Reading a nanobody interface with a MarR family regulator

The target is a transcriptional regulator of the MarR family from Ignatzschineriaceae, possibly a single domain of the full protein.

Target sequence: MLLIGRLINCTILISDELEKLYATHHINRGEFDVLATLRRGGKPYELTPTELFSTLMITSGTMTNRLQQLKKKGLITRIANPQDARSLKVVLSPKGLAVIDQLIYQHVALEKTLYQLIPQETQRALEANLGDWLQGLRERNI

Starting nanobody (VHH) sequence: QVQLVESGGGLVQAGGSLRLSCAASGSDLSLHFTGWYRQAPGKQRELVAAINWYEQIKYADSVKGRFTLSRDNAKNTVYLQMNSLKPEDTAVYYCNVIAGRDYWGQGTQVTVSS

Co-folded model of the target and the binder:
Amino acid sequence: MLLIGRLINCTILISDELEKLYATHHINRGEFDVLATLRRGGKPYELTPTELFSTLMITSGTMTNRLQQLKKKGLITRIANPQDARSLKVVLSPKGLAVIDQLIYQHVALEKTLYQLIPQETQRALEANLGDWLQGLRERNI
Amino acid sequence: QVQLVESGGGLVQAGGSLRLSCAASGSDLSLHFTGWYRQAPGKQRELVAAINWYEQIKYADSVKGRFTLSRDNAKNTVYLQMNSLKPEDTAVYYCNVIAGRDYWGQGTQVTVSS
């Protein structure tokens, strides 16, 4: 099917460009998603592991791996959770904040470059049509 | 200051439908995790449905196929369409947004009579 094949190829090509960007900061997409989630929430840039894996809609095991790698890279730290002594909150380190702030600017610039490959009218129509398609898929529980 | 206002709750017969709304001010819902939780008397609060910024949606197993979550970015509002309601869906339903902190609405009561 031409439509499905094109969608898959666009996804692969765009994902490859984004992974190249993440790699310049020695992280992958999963690690970027964690840093971006913490940053997007505003000061003090902290969430529990449960909030993180729920927000990113991934398993707790996958989140544990990402957090371990990010801690090893010095991009996050852990602090006490006053609401639950058995768990620690995840917070951006100063290094992690600097990395994600730079990477967000580069991510927006890359996205703009990718969007500009097609006319603005086509961009708007594609966004609307993909939104409709996504809604249809959700209504069928796919 | 994020404020969340739930509406659309009420009393309905089993098999009926309700549509809950959560209107947000002070934050753009399209940028955050937004979810519906519910709490029945004497029970723990449980996740019902949620949407993240990638527009990925998760449902509790007990509501899959019956409940549909949607978001209207222009109105900064998240909806929960609840169909084929059962007495066990009776609970207070809360809207939650994670935007650096957890924000909760005051809740809206849903009562399903048999």
């Amino acid at each position: 099917m031409l439509l499905i094949g094109r969608l898959i190829n666009c996804t692969i090509l765009i994902s490859d460009e984004l992974e190249k960007l993440y790699a310049t900061h020695h992280i992958n997409r999963g690690e970027f998603d964690v840093l971006a989630t913490l940053r997007r929430g505003g000061k003090p840039y902290e969430l529990t592991p449960t909030e993180l894996f729920s927000t990113l809609m991934i398993t707790s095991g996958t989140m544990t791996n990402r957090l371990q790698q990010l801690k090893k890279k010095g991009l996050i730290t852990r602090i006490a959770n006053p609401q639950d002594a058995r768990s620690l909150k995840v917070v951006l380190s100063p290094k992690g904040l600097a990395v994600i702030d730079q990477l967000i600017y580069q991510h927006v610039a890359l996205e703009k470059t990718l969007y500009q490959l097609i006319p603005q009218e086509t961009q708007r129509a594609l966004e609307a049509n993909l939104g409709d398609w996504l809604q249809g898929l959700r209504e069928r529980n796919i | 200051q994020v404020q969340l206002v739930e509406s659309g709750g009420g009393l309905v017969q089993a098999g009926g439908s309700l549509r809950l709304s959560c209107a947000a001010s002070g934050s753009d819902l399209s940028l955050h995790f937004t979810g519906w939780y519910r709490q029945a008397p004497g029970k723990q609060r449980e996740l019902v449905a949620a949407i993240n910024w990638y527009e990925q949606i998760k449902y509790a197993d007990s509501v899959k196929g019956r409940f549909t979550l949607s978001r209207d970015n222009a109105k900064n509002t998240v909806y929960l369409q609840m169909n084929s309601l059962k007495p066990e869906d009776t609970a207070v339903y809360y809207c939650n947004v994670i935007a650096g902190r957890d924000y909760w609405g005051q809740g809206t009561q849903v009562t399903v009579s048999s």

The site is mostly helical and includes the target's Asp33, Arg40, Glu51, Ser54, Thr55 and Arg138, with Met57 on a loop. Numbering runs sequentially along each chain and follows no antibody scheme. All structures and outcomes here are computed predictions, untested by experiment.

Each step edits the incumbent, the best nanobody so far, and is judged against it. The first incumbent is the starting design, which has no reliable modelled position on the target.

What happens when threonine 34 to serine in CDR1 is combined with tryptophan 53 to phenylalanine in CDR2?

Prediction: The pair is predicted to improve binding greatly and becomes the incumbent. The nanobody now docks convincingly, with its Phe53 against the target's Arg40, whose long, flat-ended side chain is a natural partner for a ring. Ser34 makes no lasting target contact. This suggests a role for Phe53, although the step cannot separate the edits.

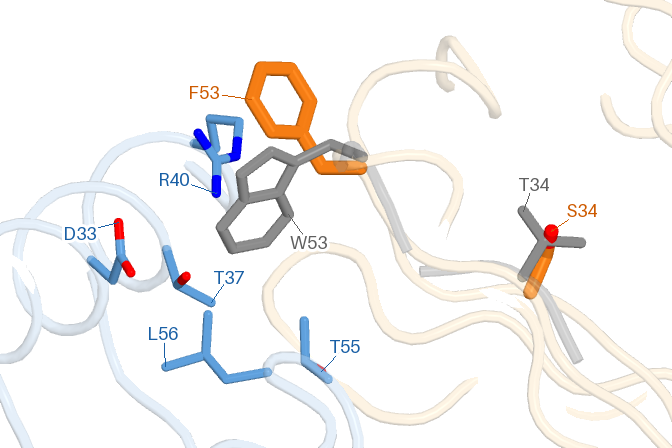
Tryptophan 53 to phenylalanine and threonine 34 to serine near the target's Arg40, Thr55 and Leu56, with old side chains gray, new ones orange and target residues blue. In every panel, a dashed line is a polar contact in that particular model; the text counts only contacts that most of the models share.

How does the nanobody fare with phenylalanine 33 to proline in CDR1 and glutamine 56 to isoleucine in CDR2?

Prediction: These edits are predicted to be severely damaging and are dropped. Phe33 lies across the target's Ser54, Thr55 and Met57, whereas Gln56 only grazes Leu56 and Met57. The variant cannot be placed reliably. Proline removes the ring and constrains the backbone, making it the likelier cause.

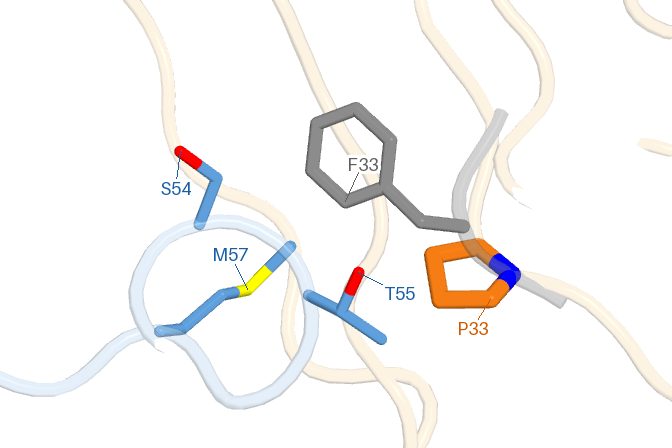
Phenylalanine 33 to proline, overlaid on the earlier pose by the target's Ser54, Thr55 and Met57.

What does aspartate 102 to serine in CDR3 do alone?

Prediction: It is predicted to boost binding greatly and joins the incumbent. Asp102 holds a negative charge close to the target's Glu51, also negative. Neutral Ser102 hydrogen bonds to that glutamate through both side chain and backbone. The gain probably comes from exchanging repulsion for attraction.

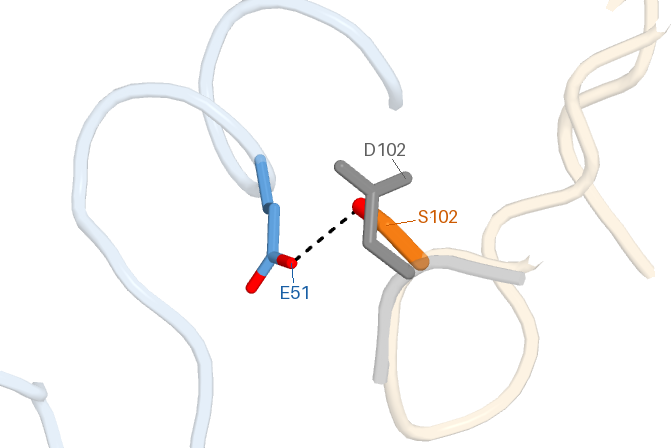
Aspartate 102 to serine beside the target's Glu51.

What follows from phenylalanine 33 to asparagine together with phenylalanine 53 to tyrosine?

Prediction: The combination is predicted to impair binding, so the incumbent stays. The nanobody's Asn33 hydrogen bonds to the backbone of the target's Ser54 and still touches Thr55, but loses Met57. Tyr53 keeps the contact with Arg40. A polar bond may be poor compensation for a ring's broad surface, though either edit could be responsible.

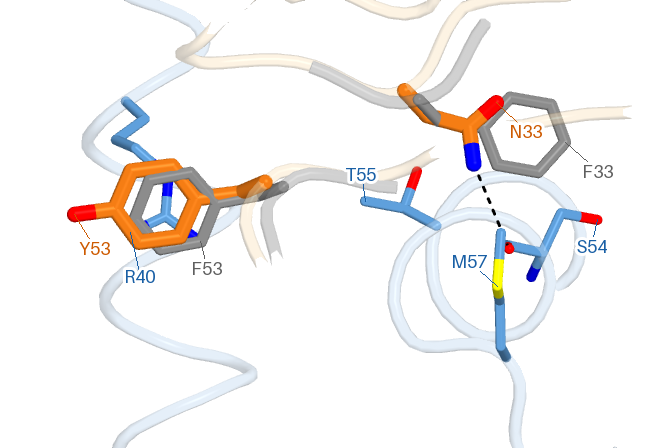
Phenylalanine 33 to asparagine and phenylalanine 53 to tyrosine, with the target's Arg40, Ser54, Thr55 and Met57.

How does CDR2 respond to phenylalanine 53 to tryptophan and glutamine 56 to asparagine?

Prediction: Binding is predicted to diminish sharply, and neither edit is kept. The incumbent's Phe53 rests on the target's Arg40, and its Gln56 brushes Leu56 and Met57, but the variant has no dependable docking. The starting design also has Trp53 and docks no more convincingly, which casts suspicion on tryptophan.

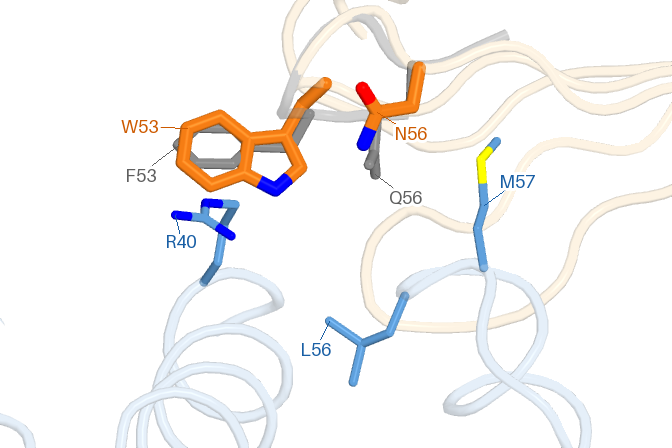
Phenylalanine 53 to tryptophan and glutamine 56 to asparagine near the target's Arg40, Leu56 and Met57.

What about asparagine 52 to aspartate with phenylalanine 53 to leucine, both in CDR2?

Prediction: This pair is predicted to be highly damaging and is discarded. The nanobody's Asn52 hydrogen bonds to the backbone of the target's Thr55 and leans on Met57. Aspartate lacks the amide's hydrogen bond donor, while leucine removes the ring beside Arg40. Either loss could explain why the model finds no trustworthy placement.

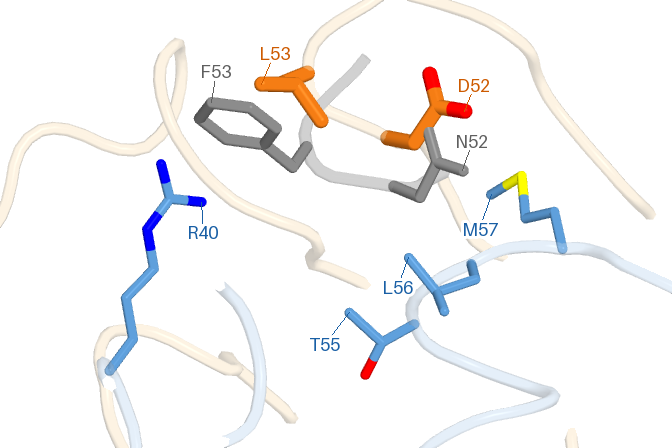
Asparagine 52 to aspartate and phenylalanine 53 to leucine, with the target's Arg40, Thr55, Leu56 and Met57.

What is the effect of phenylalanine 53 to tryptophan by itself?

Prediction: The edit is predicted to impair binding severely, so Phe53 remains. Trp53 still lies against the target's Arg40, so the contacts alone do not explain the loss; perhaps the larger ring fits awkwardly. The result does suggest that replacing tryptophan contributed substantially in the first step.

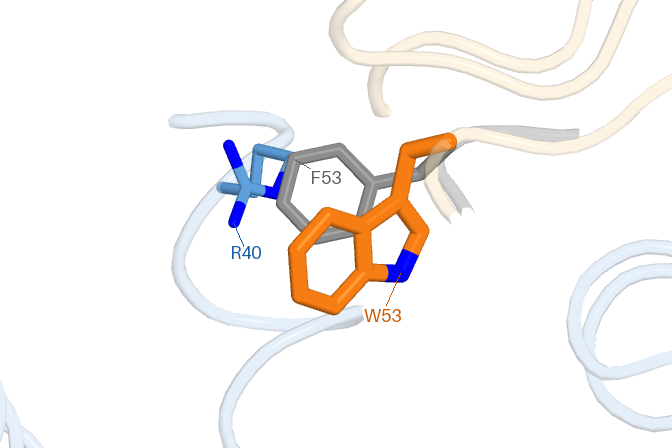
Phenylalanine 53 to tryptophan beside the target's Arg40.

Where do histidine 32 to tyrosine in CDR1 and asparagine 52 to tryptophan in CDR2 lead?

Prediction: Together they are predicted to diminish binding greatly and are set aside. In the incumbent, His32 touches the target's Arg40 and Asn52 bonds to the Thr55 backbone. The variant's position is too uncertain to read contacts from. Tryptophan may be too bulky to replace a small amide so near the target's backbone, but neither edit is isolated.

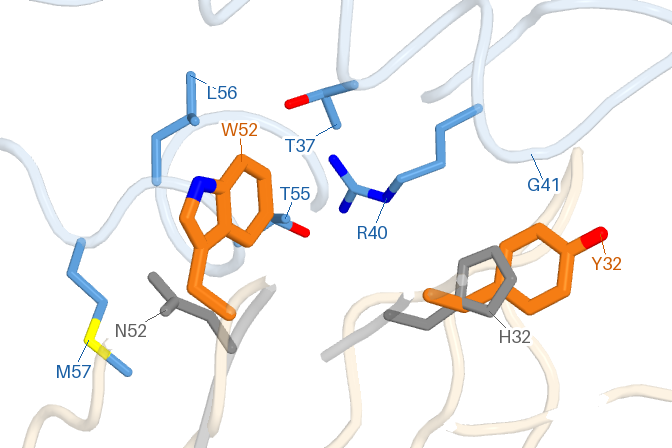
Asparagine 52 to tryptophan and histidine 32 to tyrosine near the target's Arg40, Thr55 and Met57.

What comes of phenylalanine 33 to glutamine plus serine 102 to asparagine?

Prediction: The edits are predicted to be damaging, leaving the incumbent in place. Gln33 hydrogen bonds to the target's Ser54 and the Thr55 backbone, yet gives up Met57. Asn102 still bonds to the target's Glu51, but no longer through its backbone. Both positions surrender something, so the cost may be shared.

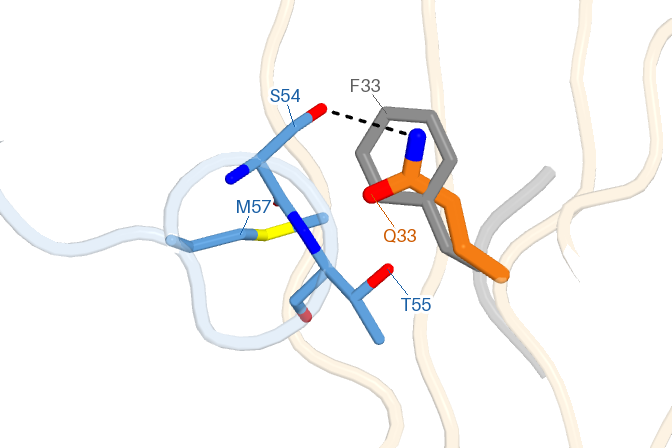
Phenylalanine 33 to glutamine by the target's Ser54, Thr55 and Met57.

What does phenylalanine 53 to valine do?

Prediction: Valine is predicted to impair binding and is not retained. Where the nanobody's Phe53 presses against the target's Arg40, the short Val53 hardly reaches it. Since tryptophan also loses here, the position seems to need a particular size and shape as well as a hydrophobic side chain.

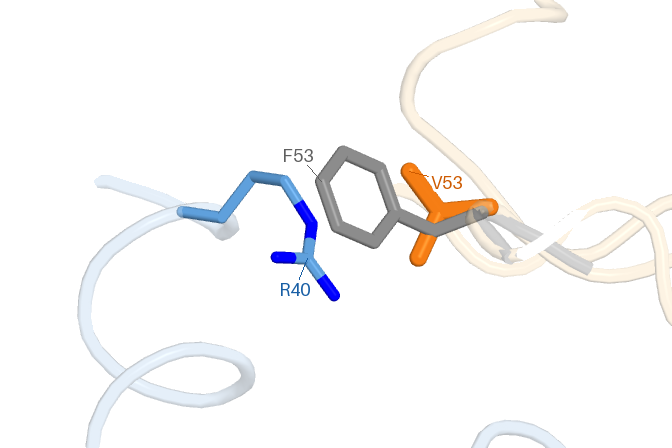
Phenylalanine 53 to valine beside the target's Arg40.

How does CDR3 take isoleucine 98 to arginine and glycine 100 to leucine?

Prediction: A steep loss of binding is predicted, and both edits are dropped. Ile98 sits against the target's Glu51, while Gly100 skims Gly41, Glu46 and Leu47. In the variant the nanobody shifts: Arg98 hydrogen bonds to the target's Thr55, Leu100 to Gly42 backbone to backbone, and Tyr54 to Arg29. Meanwhile Phe33 leaves the target's Ser54, and Ser102 loses its backbone bond to Glu51. The added bulk plausibly displaces a better arrangement.

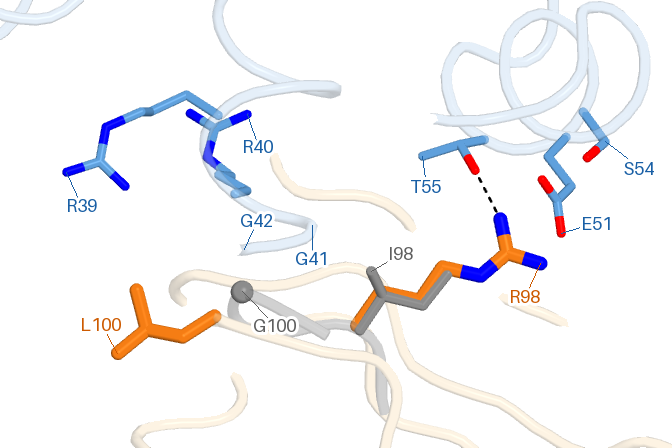
Isoleucine 98 to arginine and glycine 100 to leucine, with the old binder overlaid on the new pose near the target's Gly41, Gly42, Glu51 and Thr55.

What results from phenylalanine 33 to leucine with lysine 58 to tyrosine in CDR2?

Prediction: This variant is predicted to diminish binding and is not adopted. Leu33 keeps the target's Ser54 and Thr55 but falls short of Met57, which Tyr58 touches just as Lys58 does. The nanobody's Tyr54 also gains a hydrogen bond to the target's Arg29. Reduced coverage at position 33 is again a possible cause.

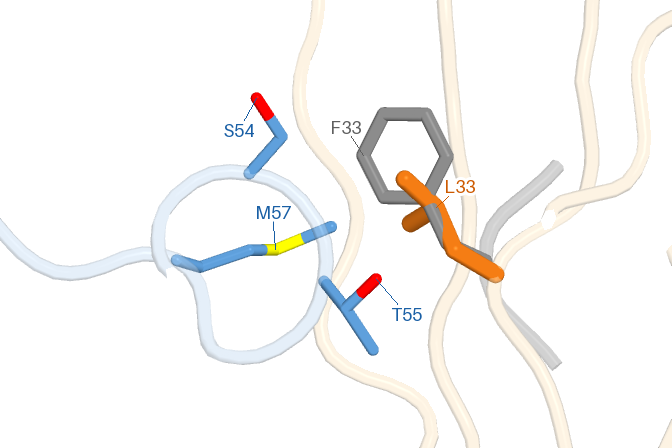
Phenylalanine 33 to leucine by the target's Ser54, Thr55 and Met57.

What happens with leucine 31 to tyrosine in CDR1 and isoleucine 57 to tyrosine in CDR2?

Prediction: Both together are predicted to be tolerated, with no clear gain, so the incumbent stands. Tyr31 takes over the contact with the target's Arg40, and Tyr57 the contact with Arg138. The nanobody's Glu55 loses its backbone hydrogen bond to Arg138. These positions may have spare room, or small gains and losses may cancel.

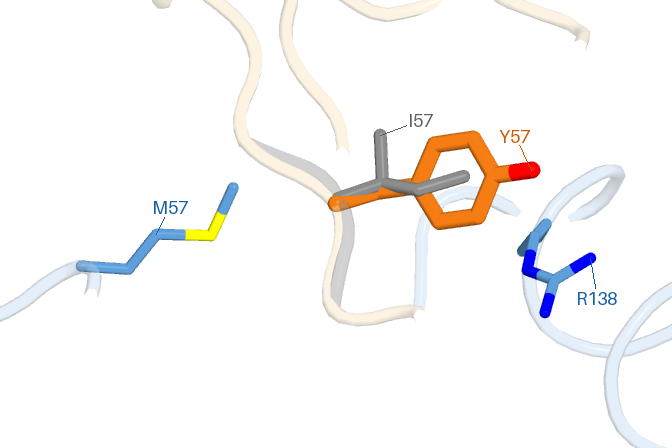
Isoleucine 57 to tyrosine near the target's Met57 and Arg138.

What is the outcome of serine 34 to threonine in CDR1 with alanine 99 to glutamate in CDR3?

Prediction: The pair is predicted to impair binding and is left behind. Neither serine nor threonine at position 34 engages the target consistently, and Glu99, like Ala99, only brushes the target's Gly41. The contacts offer no explanation.

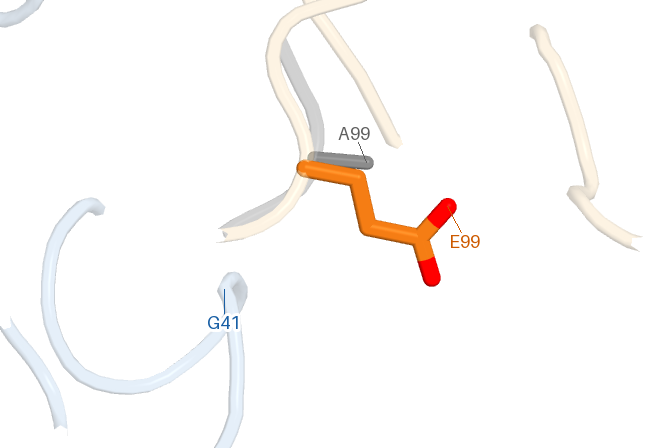
Alanine 99 to glutamate near the target's Gly41.

How does CDR1 respond to histidine 32 to tyrosine and phenylalanine 33 to tyrosine?

Prediction: These edits are predicted to be advantageous, and both enter the incumbent. Tyr32 keeps histidine's contact with the target's Arg40 and adds a hydrogen bond to its backbone. Tyr33 covers the target's Ser54, Thr55 and Met57 as phenylalanine does. The new bond is a plausible source of the gain, though the edits are not separated. Tyr32's showing here also points to Trp52 as the trouble in their earlier pairing.

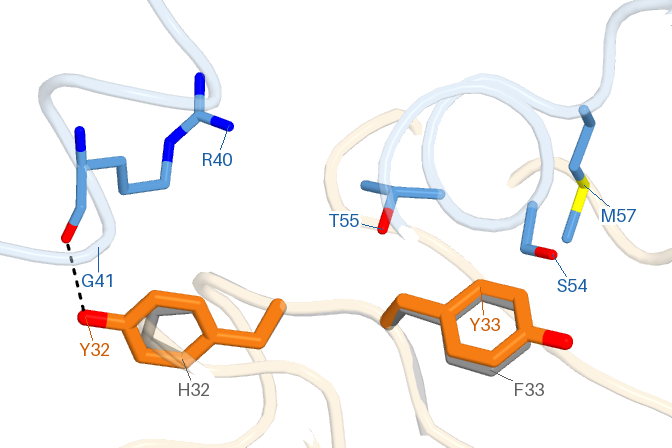
Phenylalanine 33 to tyrosine and histidine 32 to tyrosine, with the target's Arg40, Ser54, Thr55 and Met57.

What does tyrosine 33 to glutamine do on its own?

Prediction: It is predicted to be strongly damaging, so Tyr33 stays. Gln33 again hydrogen bonds to the target's Ser54 and the Thr55 backbone and touches Thr55, while losing Met57. With no accompanying edit, this is the clearest sign that the patch favors a broad ring over extra polar bonds.

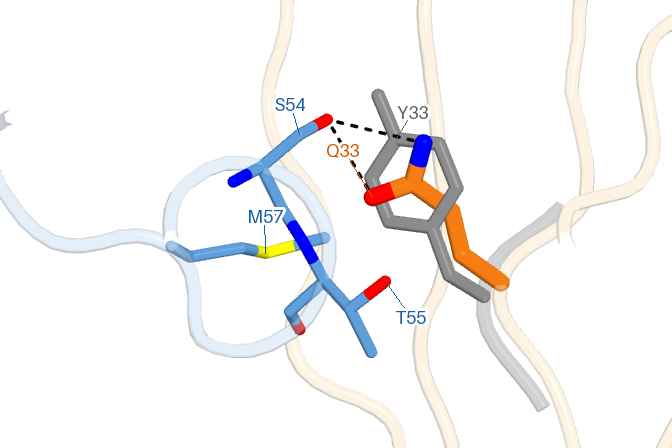
Tyrosine 33 to glutamine by the target's Ser54, Thr55 and Met57.

What follows from isoleucine 57 to leucine and tyrosine 59 to phenylalanine in CDR2?

Prediction: Binding is predicted to be essentially unchanged, and the incumbent is kept. Leu57 rests on the target's Arg138 as isoleucine does, and position 59 makes no persistent target contact with either ring. Such conservative edits seem to leave the interface undisturbed.

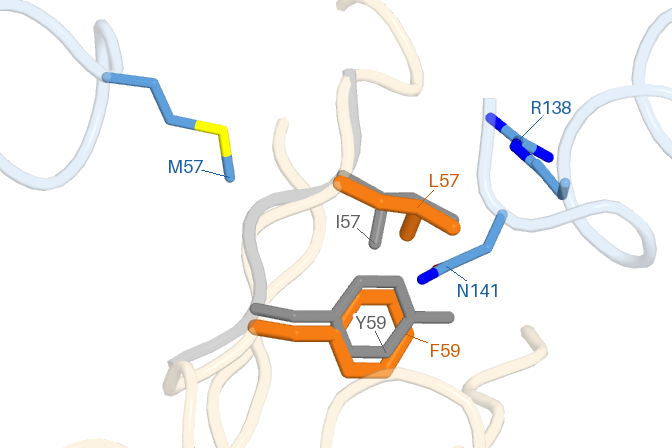
Isoleucine 57 to leucine and tyrosine 59 to phenylalanine near the target's Met57, Arg138 and Asn141.

What about tyrosine 54 to arginine in CDR2 with serine 102 to aspartate in CDR3?

Prediction: The combination is predicted to diminish binding drastically and is rejected. The nanobody's Tyr54 lies against the target's Asp33 and hydrogen bonds to it. Arginine might seem a good partner for aspartate, but the variant has no credible docking. Asp102 gives up serine's bonds to the target's Glu51 and probably restores the repulsion, so arginine's own effect remains unknown.

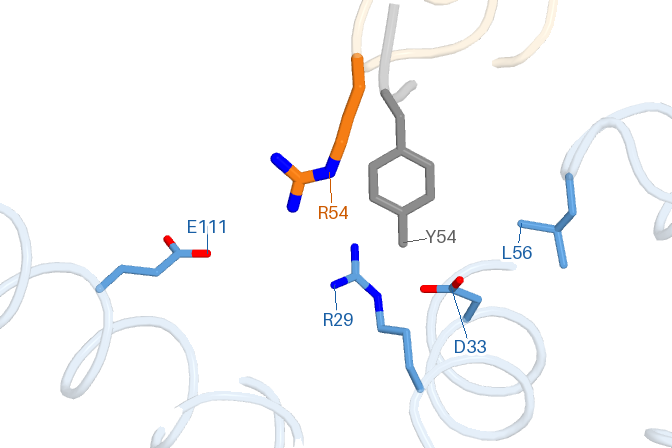
Tyrosine 54 to arginine, overlaid on the earlier pose near the target's Arg29, Asp33 and Leu56.

The best design overall carries histidine 32 to tyrosine, phenylalanine 33 to tyrosine, threonine 34 to serine, tryptophan 53 to phenylalanine and aspartate 102 to serine. It is predicted to bind far better than the start, through a confidently modelled interface.

Final sequence: QVQLVESGGGLVQAGGSLRLSCAASGSDLSLYYSGWYRQAPGKQRELVAAINFYEQIKYADSVKGRFTLSRDNAKNTVYLQMNSLKPEDTAVYYCNVIAGRSYWGQGTQVTVSS

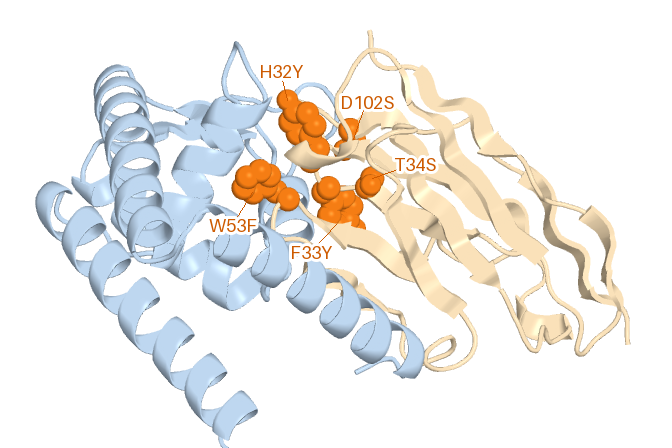
The whole final complex, with the target pale blue, the binder pale orange and side chains that differ from the start as orange spheres.

For this target, the predictions favor aromatic rings of the right size. Around the target's Arg40, they favor phenylalanine at nanobody position 53 over tryptophan or valine, alongside a Tyr32 that bonds to the arginine's backbone. Across the target's Ser54, Thr55 and Met57, they favor tyrosine or phenylalanine at position 33. Beside the target's Glu51, they favor a small, neutral hydrogen bond donor, serine, at position 102.

The modelled interface also rests on the nanobody's Asn52 at the target's Thr55 backbone, Tyr54 at Asp33 and Ile98 at Glu51, all worth preserving, although each was edited only in combination. The nanobody's Lys58 adds contact with the target's Met57, and its Glu55 backbone bonds to Arg138. Positions 31, 57 and 59 appear more forgiving.

The predictions argue against a negative charge at position 102, tryptophan at 53 and, less certainly, added bulk at 52, 98 or 100. They also disfavor trading the ring at position 33 for a polar side chain, even one that makes new hydrogen bonds.